The target, an HPr domain-containing protein from Bacillaceae, had the sequence: MIEKQYHFSASIGLARLASTLVRISNKHLSKVVVEYKGITVELDYTLESIMDVMSLDIRPGDLFHIRFVGIDEVQALQLIEDQFGKMNL

The starting binder, a 116-residue nanobody, had the sequence: QLQLVESGGGLVQAGGSLRLSCTASGSFGMMGWFRQGPGKEREFVAVIITGSGTKYYVDSVKGRFTISRDNAKNTLYLQMNSLKSEDTAVYYCAAKPRARGSPKYWGKGTRVTVSS

The site comprised a helical surface of the target, where nonpolar L14, A15, L47, I50, M51 and M54 lay alongside E48, D52 and S55, together with the I39 to E42 strand and loop residues D44, T46, D57 and R59. Numbering is sequential along each chain and follows no antibody scheme. All structures and binding outcomes were predicted computationally; none was measured. Each trial modified, and was compared with, the best design up to that point, termed the working design.

Trial 1 combined S52I and Y56S, and the predicted result was, in short, far worse. Binder S52 and Y56 had both hydrogen-bonded to target D57, and Y56 had also rested against target L14. Isoleucine has no hydroxyl and serine lacks the reach of tyrosine, so both links to the aspartate were plausibly lost, although the variant could not be placed reliably.

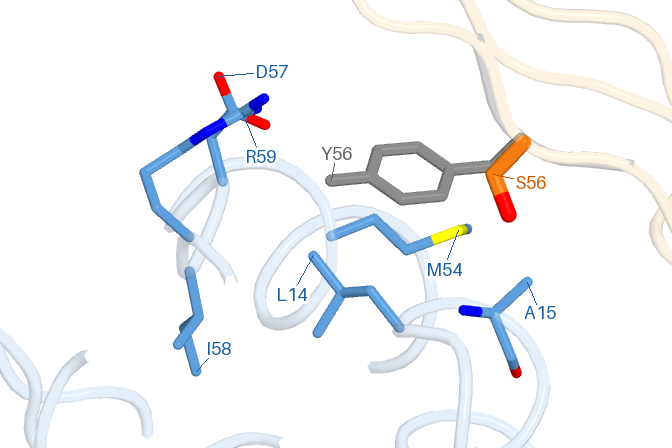
Y56S laid onto the earlier design's pose, with the old side chain gray, the new one orange and target residues, including L14 and D57, blue. Here and below, any dashes link polar atoms that lie close in one sampled model; the text follows the consensus of the predictions, so the two can differ.

Trial 2 introduced T54Y and R100N, which were expected to weaken binding. Binder T54 had hydrogen-bonded to target R59, while R100 had only grazed target I39. A bulky ring may have fitted poorly in place of threonine, but the variant's pose was uncertain and the two effects were not separable.

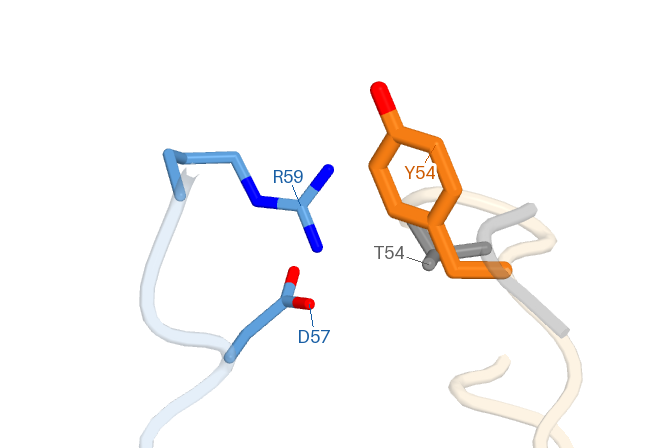
T54Y beside target D57 and R59.

In trial 3, with I49V present, the binder's hold was predicted to loosen. Binder I49 had lain against target D57. Valine is one carbon smaller, but no dependable complex emerged to show how that mattered.

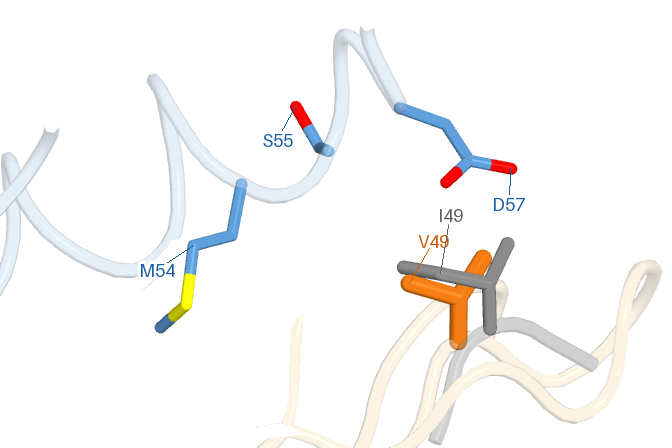
I49V with target M54, S55 and D57.

In the trial 4 model, S52T appeared to leave the binder no better or worse at binding. The serine's hydrogen bond to target D57 gave way to a marginal contact, suggesting that this bond was dispensable here. Serine was retained.

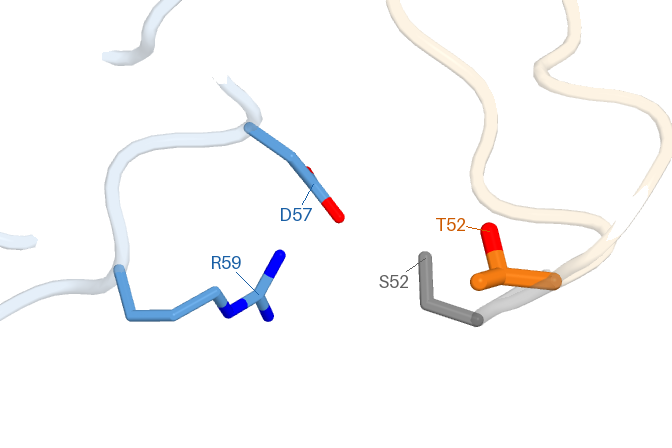
S52T near target D57 and R59.

Trial 5 paired T54D with K96T and was judged a loss for predicted binding. Binder T54 had bonded to target R59, and K96 had leaned on target D52 and S55. No convincing pose was found. Adding a carboxylate and removing a lysine both made the binder more negative, which may have suited this acidic surface poorly.

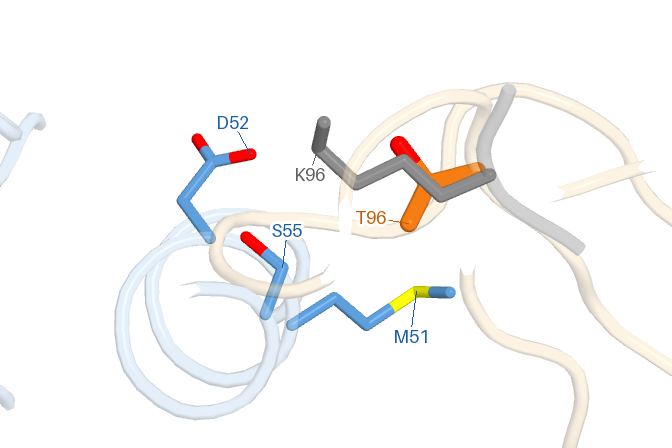
K96T laid onto the earlier design's pose, with target M51, D52 and S55.

For M30V and Y56R, in trial 6, the prediction was, in a word, worse. Binder M30 had spanned target M51, M54 and S55, while Y56 had engaged target L14 and D57. Valine offers less reach, and arginine, although able to pair with aspartate, has no aromatic ring. Lost packing was therefore a possible cause, but the variant's placement was too uncertain to confirm it.

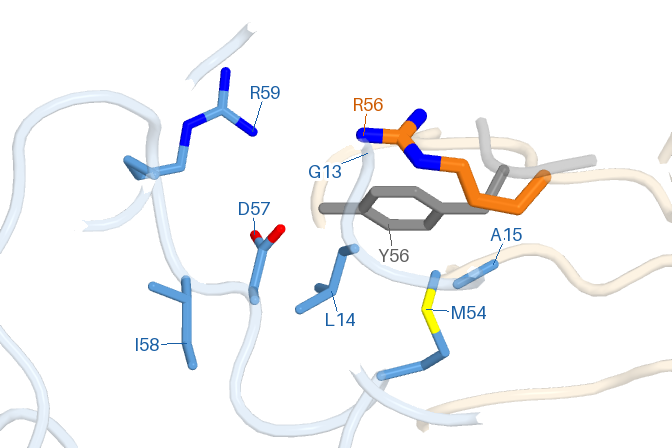
Y56R among target residues including L14, M54, D57 and R59.

Trial 7 introduced K104G, which was expected to strengthen binding. Binder K104 had contacted target E48 and M51 and formed a salt bridge with D52, whereas glycine only brushed E48. Binder K96 left target S55 for E48 and M51, and target M51 gained contact with binder V47 while losing it with A94. Removing one lysine may have let the other settle against the helix, outweighing the lost salt bridge. K104G entered the working design.

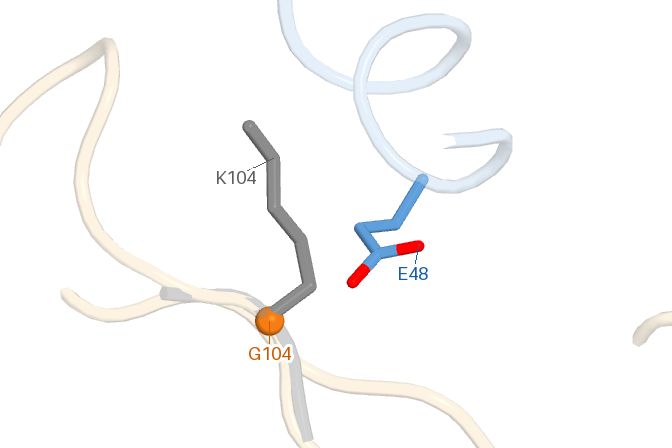
K104G beside target E48, with the old binder laid onto the new pose.

In trial 8, with M30W and G104R in place, the modelled hold loosened greatly. Binder M30 had rested on target M51, and G104 had scarcely reached target E48. The variant had no well-defined binding position. Both substitutions added bulk facing the same helix, so crowding was a reasonable inference, though neither could be blamed alone.

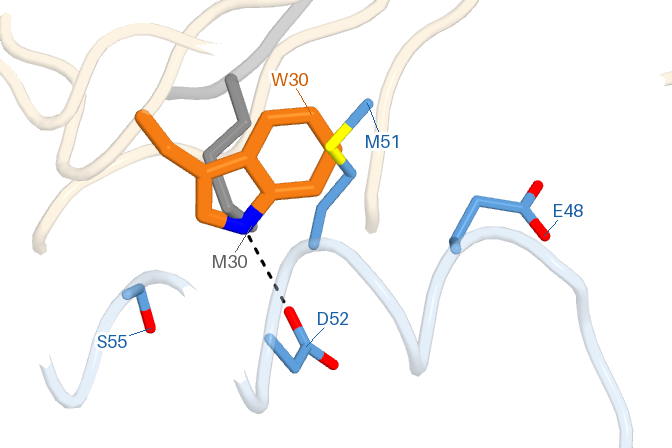
M30W with target E48, M51, D52 and S55.

As modelled in trial 9, M30I and G32N appeared to leave binding about as it was. Binder I30 touched target M54 as well as the methionine's partner M51, and N32 packed against M51, which glycine had hardly reached. Hydrogen bonds formed from binder S52 and T54 to target D57 and R59, respectively, but binder F44, V47 and Y56 each lost a nonpolar contact. These changes may have offset one another, and the pair was not kept.

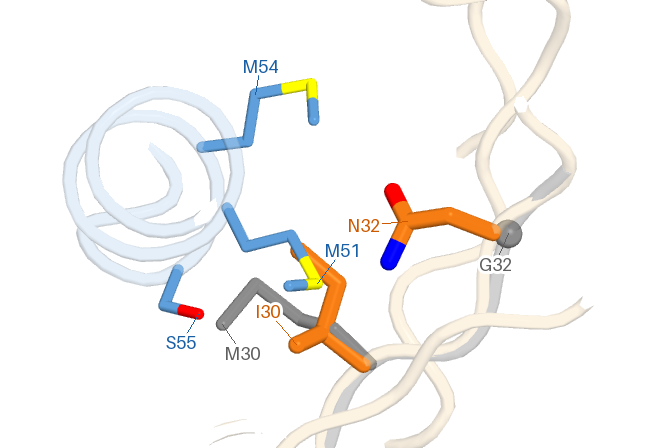
M30I and G32N near target M51, M54 and S55, with the old binder laid onto the new pose.

Trial 10 combined T54S with R100N and was read as a gain for predicted binding. Binder T54 had by then no stable partner, whereas S54 hydrogen-bonded to target D57, as did binder S52. Binder R100 had touched target I39 and bonded to S55; N100 instead bonded to the backbone of target T40 and E42. An asparagine amide both donates and accepts hydrogen bonds, which suits an exposed strand edge. R100N had fared worse alongside T54Y, so the choice at position 54 or the intervening K104G probably mattered. Both substitutions were carried forward.

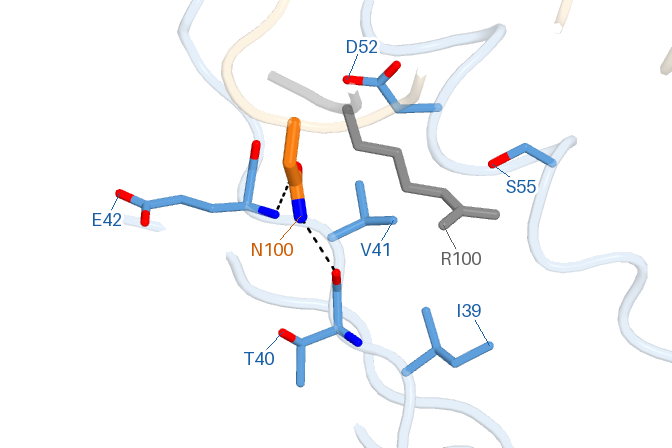
R100N with target I39, T40, E42 and S55.

Trial 11 repeated I49V, and the expectation was stronger binding. Isoleucine and valine both lay against target S55, while binder K96 gained a salt bridge with target D44. The local contacts did not explain the reversal from trial 3, although I49 had then faced target D57, and the smaller side chain may have suited the shifted interface. I49V was adopted.

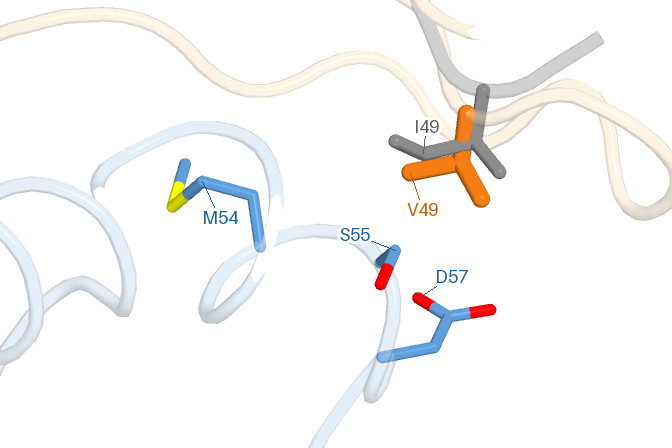
I49V beside target M54, S55 and D57.

In trial 12, once S52I was present, the predicted hold loosened. The serine's hydrogen bond to target D57 became a glancing contact. Binder M30 moved from target S55 to D52, which also gained a backbone hydrogen bond with binder N100. Because threonine had earlier lost the D57 bond without penalty, the cost may have come from placing a larger, wholly nonpolar group beside a carboxylate.

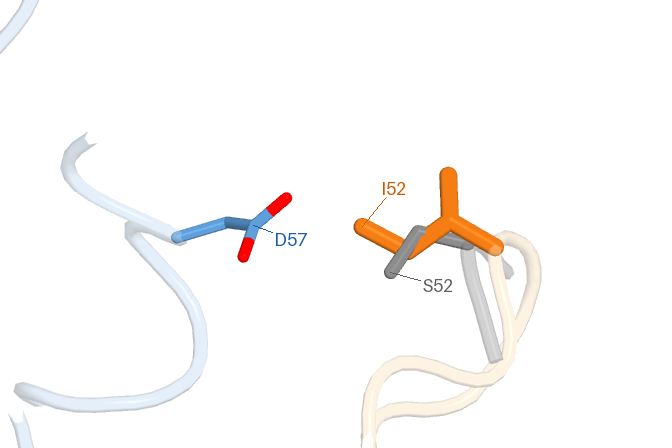
S52I next to target D57.

In the trial 13 model, K96R appeared to make the binder neither better nor worse. Arginine preserved the salt bridges with target D44 and D52 and the packing against E48 and D52, but not the contact with M51. Either positive side chain seemed adequate for this acidic patch, and the working design was unchanged.

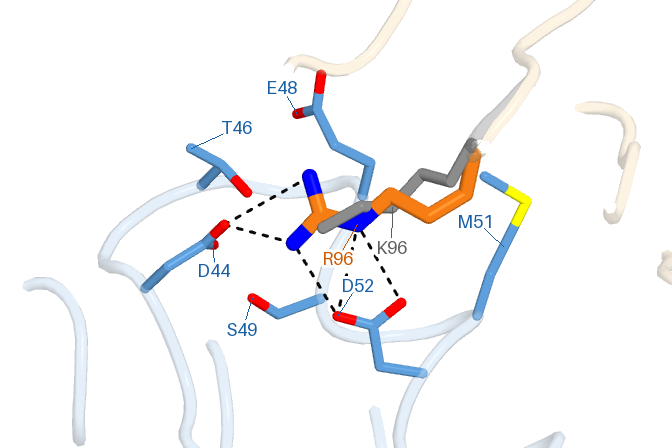
K96R with target D44, E48, M51 and D52.

Trial 14 tested M30Y, which amounted to a large loss for computed binding. Methionine had contacted target M51 and S55; tyrosine kept only S55, and binder K96 lost its salt bridge with target D44. A rigid ring probably fitted against M51 less well than an aliphatic chain, consistent with the earlier variants containing tryptophan and isoleucine.

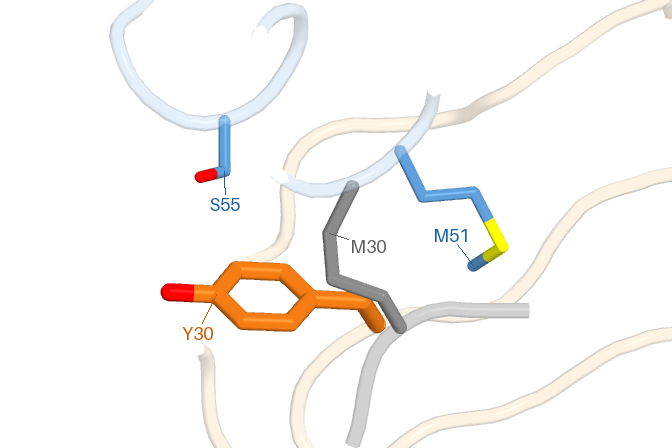
M30Y beside target M51 and S55.

The prediction for Y56V, in trial 15, could be summed up as worse. Valine still touched target M54 and D57 but lacked the tyrosine's contact with L14 and hydrogen bond to D57. Among other shifts, binder F44 and V47 lost target A15 and M54, respectively, while binder V58 picked up A15 and F34 gained target I50. A short nonpolar side chain apparently could not serve both the hydrophobic patch and the aspartate.

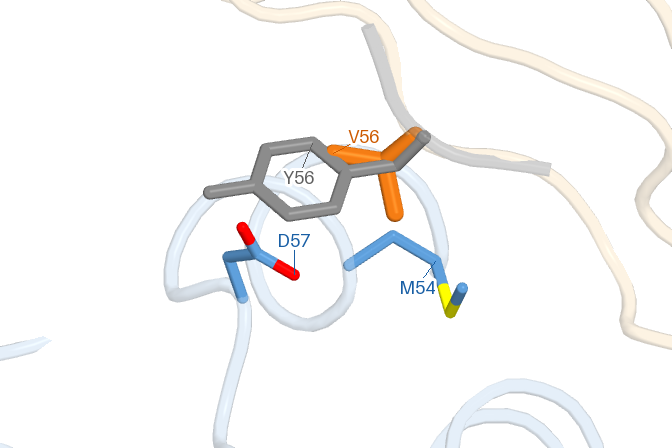
Y56V near target M54 and D57, with the old binder laid onto the new pose.

Trial 16 joined K96R with A99L, a pair expected to strengthen binding. Binder R96 kept the salt bridges with target D44 and D52 and added a hydrogen bond to T46. Binder L99 retained the alanine's contact with target D52 and extended to V41. Binder N100 and W106 gained packing with target E42 and L47, respectively, although Y56 packed less against target D57. As K96R alone had been neutral, the leucine's nonpolar reach probably supplied the gain, by itself or in concert with arginine. Both were carried forward.

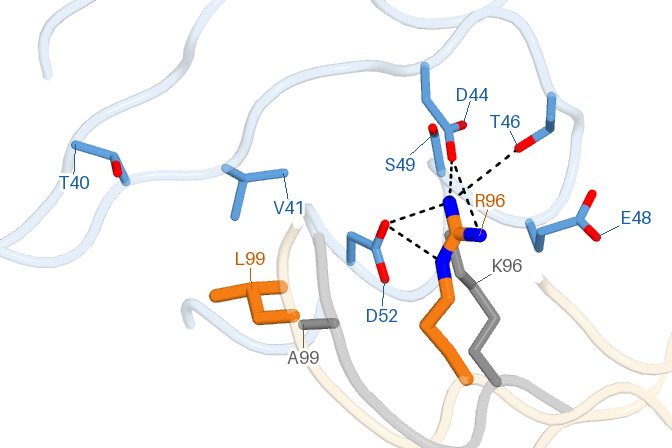
K96R and A99L with target V41, D44, T46 and D52.

In trial 17, with R96Y and L99R present, the hold was predicted to loosen sharply. Binder Y96 lay against target E48 and M51 but lacked the arginine's salt bridges with D44 and D52 and its bond to T46. Binder R99 found no lasting partner in place of target V41 and D52, and N100 lost target E42. Moving the positive charge to position 99 evidently did not compensate, though the cost could not be divided between the substitutions.

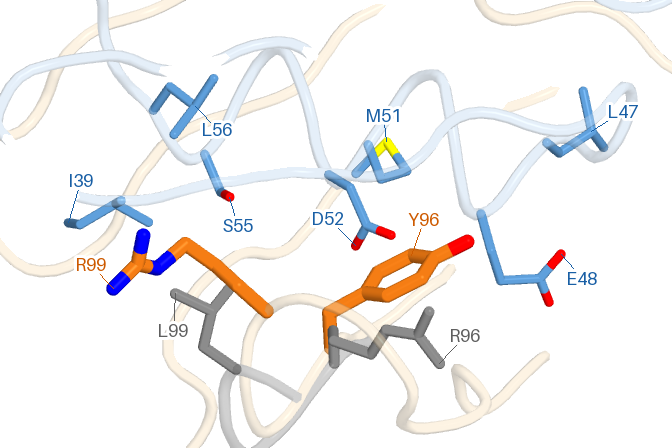
R96Y and L99R near target E48, M51 and D52, with the old binder laid onto the new pose.

In trial 18, with V47M and Y56K in place, the predicted hold stayed about the same. Binder M47 covered target M51 and M54, as valine had. Binder K56 lost target L14, kept M54 and replaced the hydrogen bond to D57 with a salt bridge. Among other changes, binder S52 lost its bond to target D57, and binder E41 reached target R23. The charge pair may have balanced the losses, and neither substitution was retained.

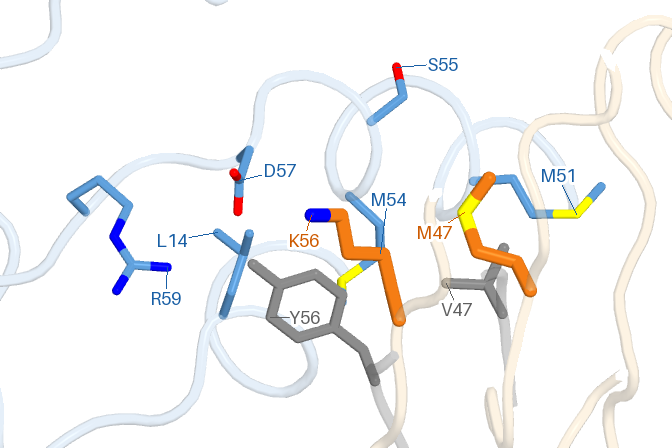
Y56K and V47M with target L14, M51, M54 and D57.

The best design overall came from trial 16 and carried I49V, T54S, K96R, A99L, R100N and K104G. It was predicted to bind far better than the starting design, with a confidently modelled interface.

Its sequence was: QLQLVESGGGLVQAGGSLRLSCTASGSFGMMGWFRQGPGKEREFVAVIVTGSGSKYYVDSVKGRFTISRDNAKNTLYLQMNSLKSEDTAVYYCAARPRLNGSPGYWGKGTRVTVSS

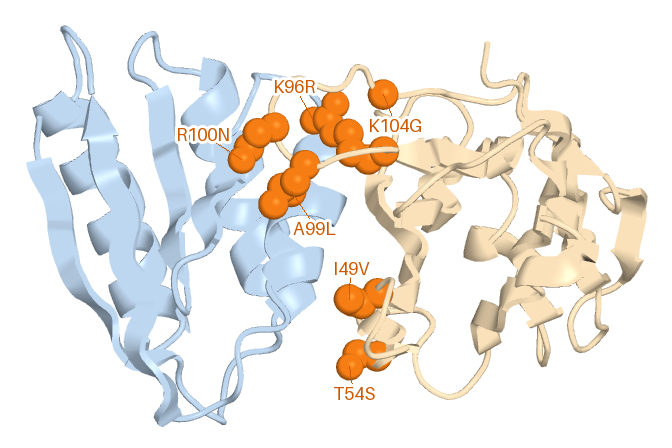
The final complex, with the target pale blue, the binder pale orange and side chains that differ from the start as orange spheres.

The predictions favored a nonpolar center with polar contacts around it. Binder M30, F34, F44, V47, A94 and W106 covered the target's helical patch of A15, L47, I50, M51 and M54, although of these only M30 and V47 were varied. The preferred designs had lysine or arginine at binder position 96 for target D44 and D52, leucine at 99 for target V41, and asparagine at 100 for the target's strand backbone. Target D57 was well served by small hydroxyl side chains at binder positions 52 and 54 and by tyrosine at 56, where lysine was tolerated alongside V47M. Glycine was favored at binder position 104, and valine at 49 only after other substitutions had accumulated. In the binder, the predictions argued against an aromatic ring at 30, isoleucine at 52, short side chains at 56, and combinations that removed the positive charge at 96.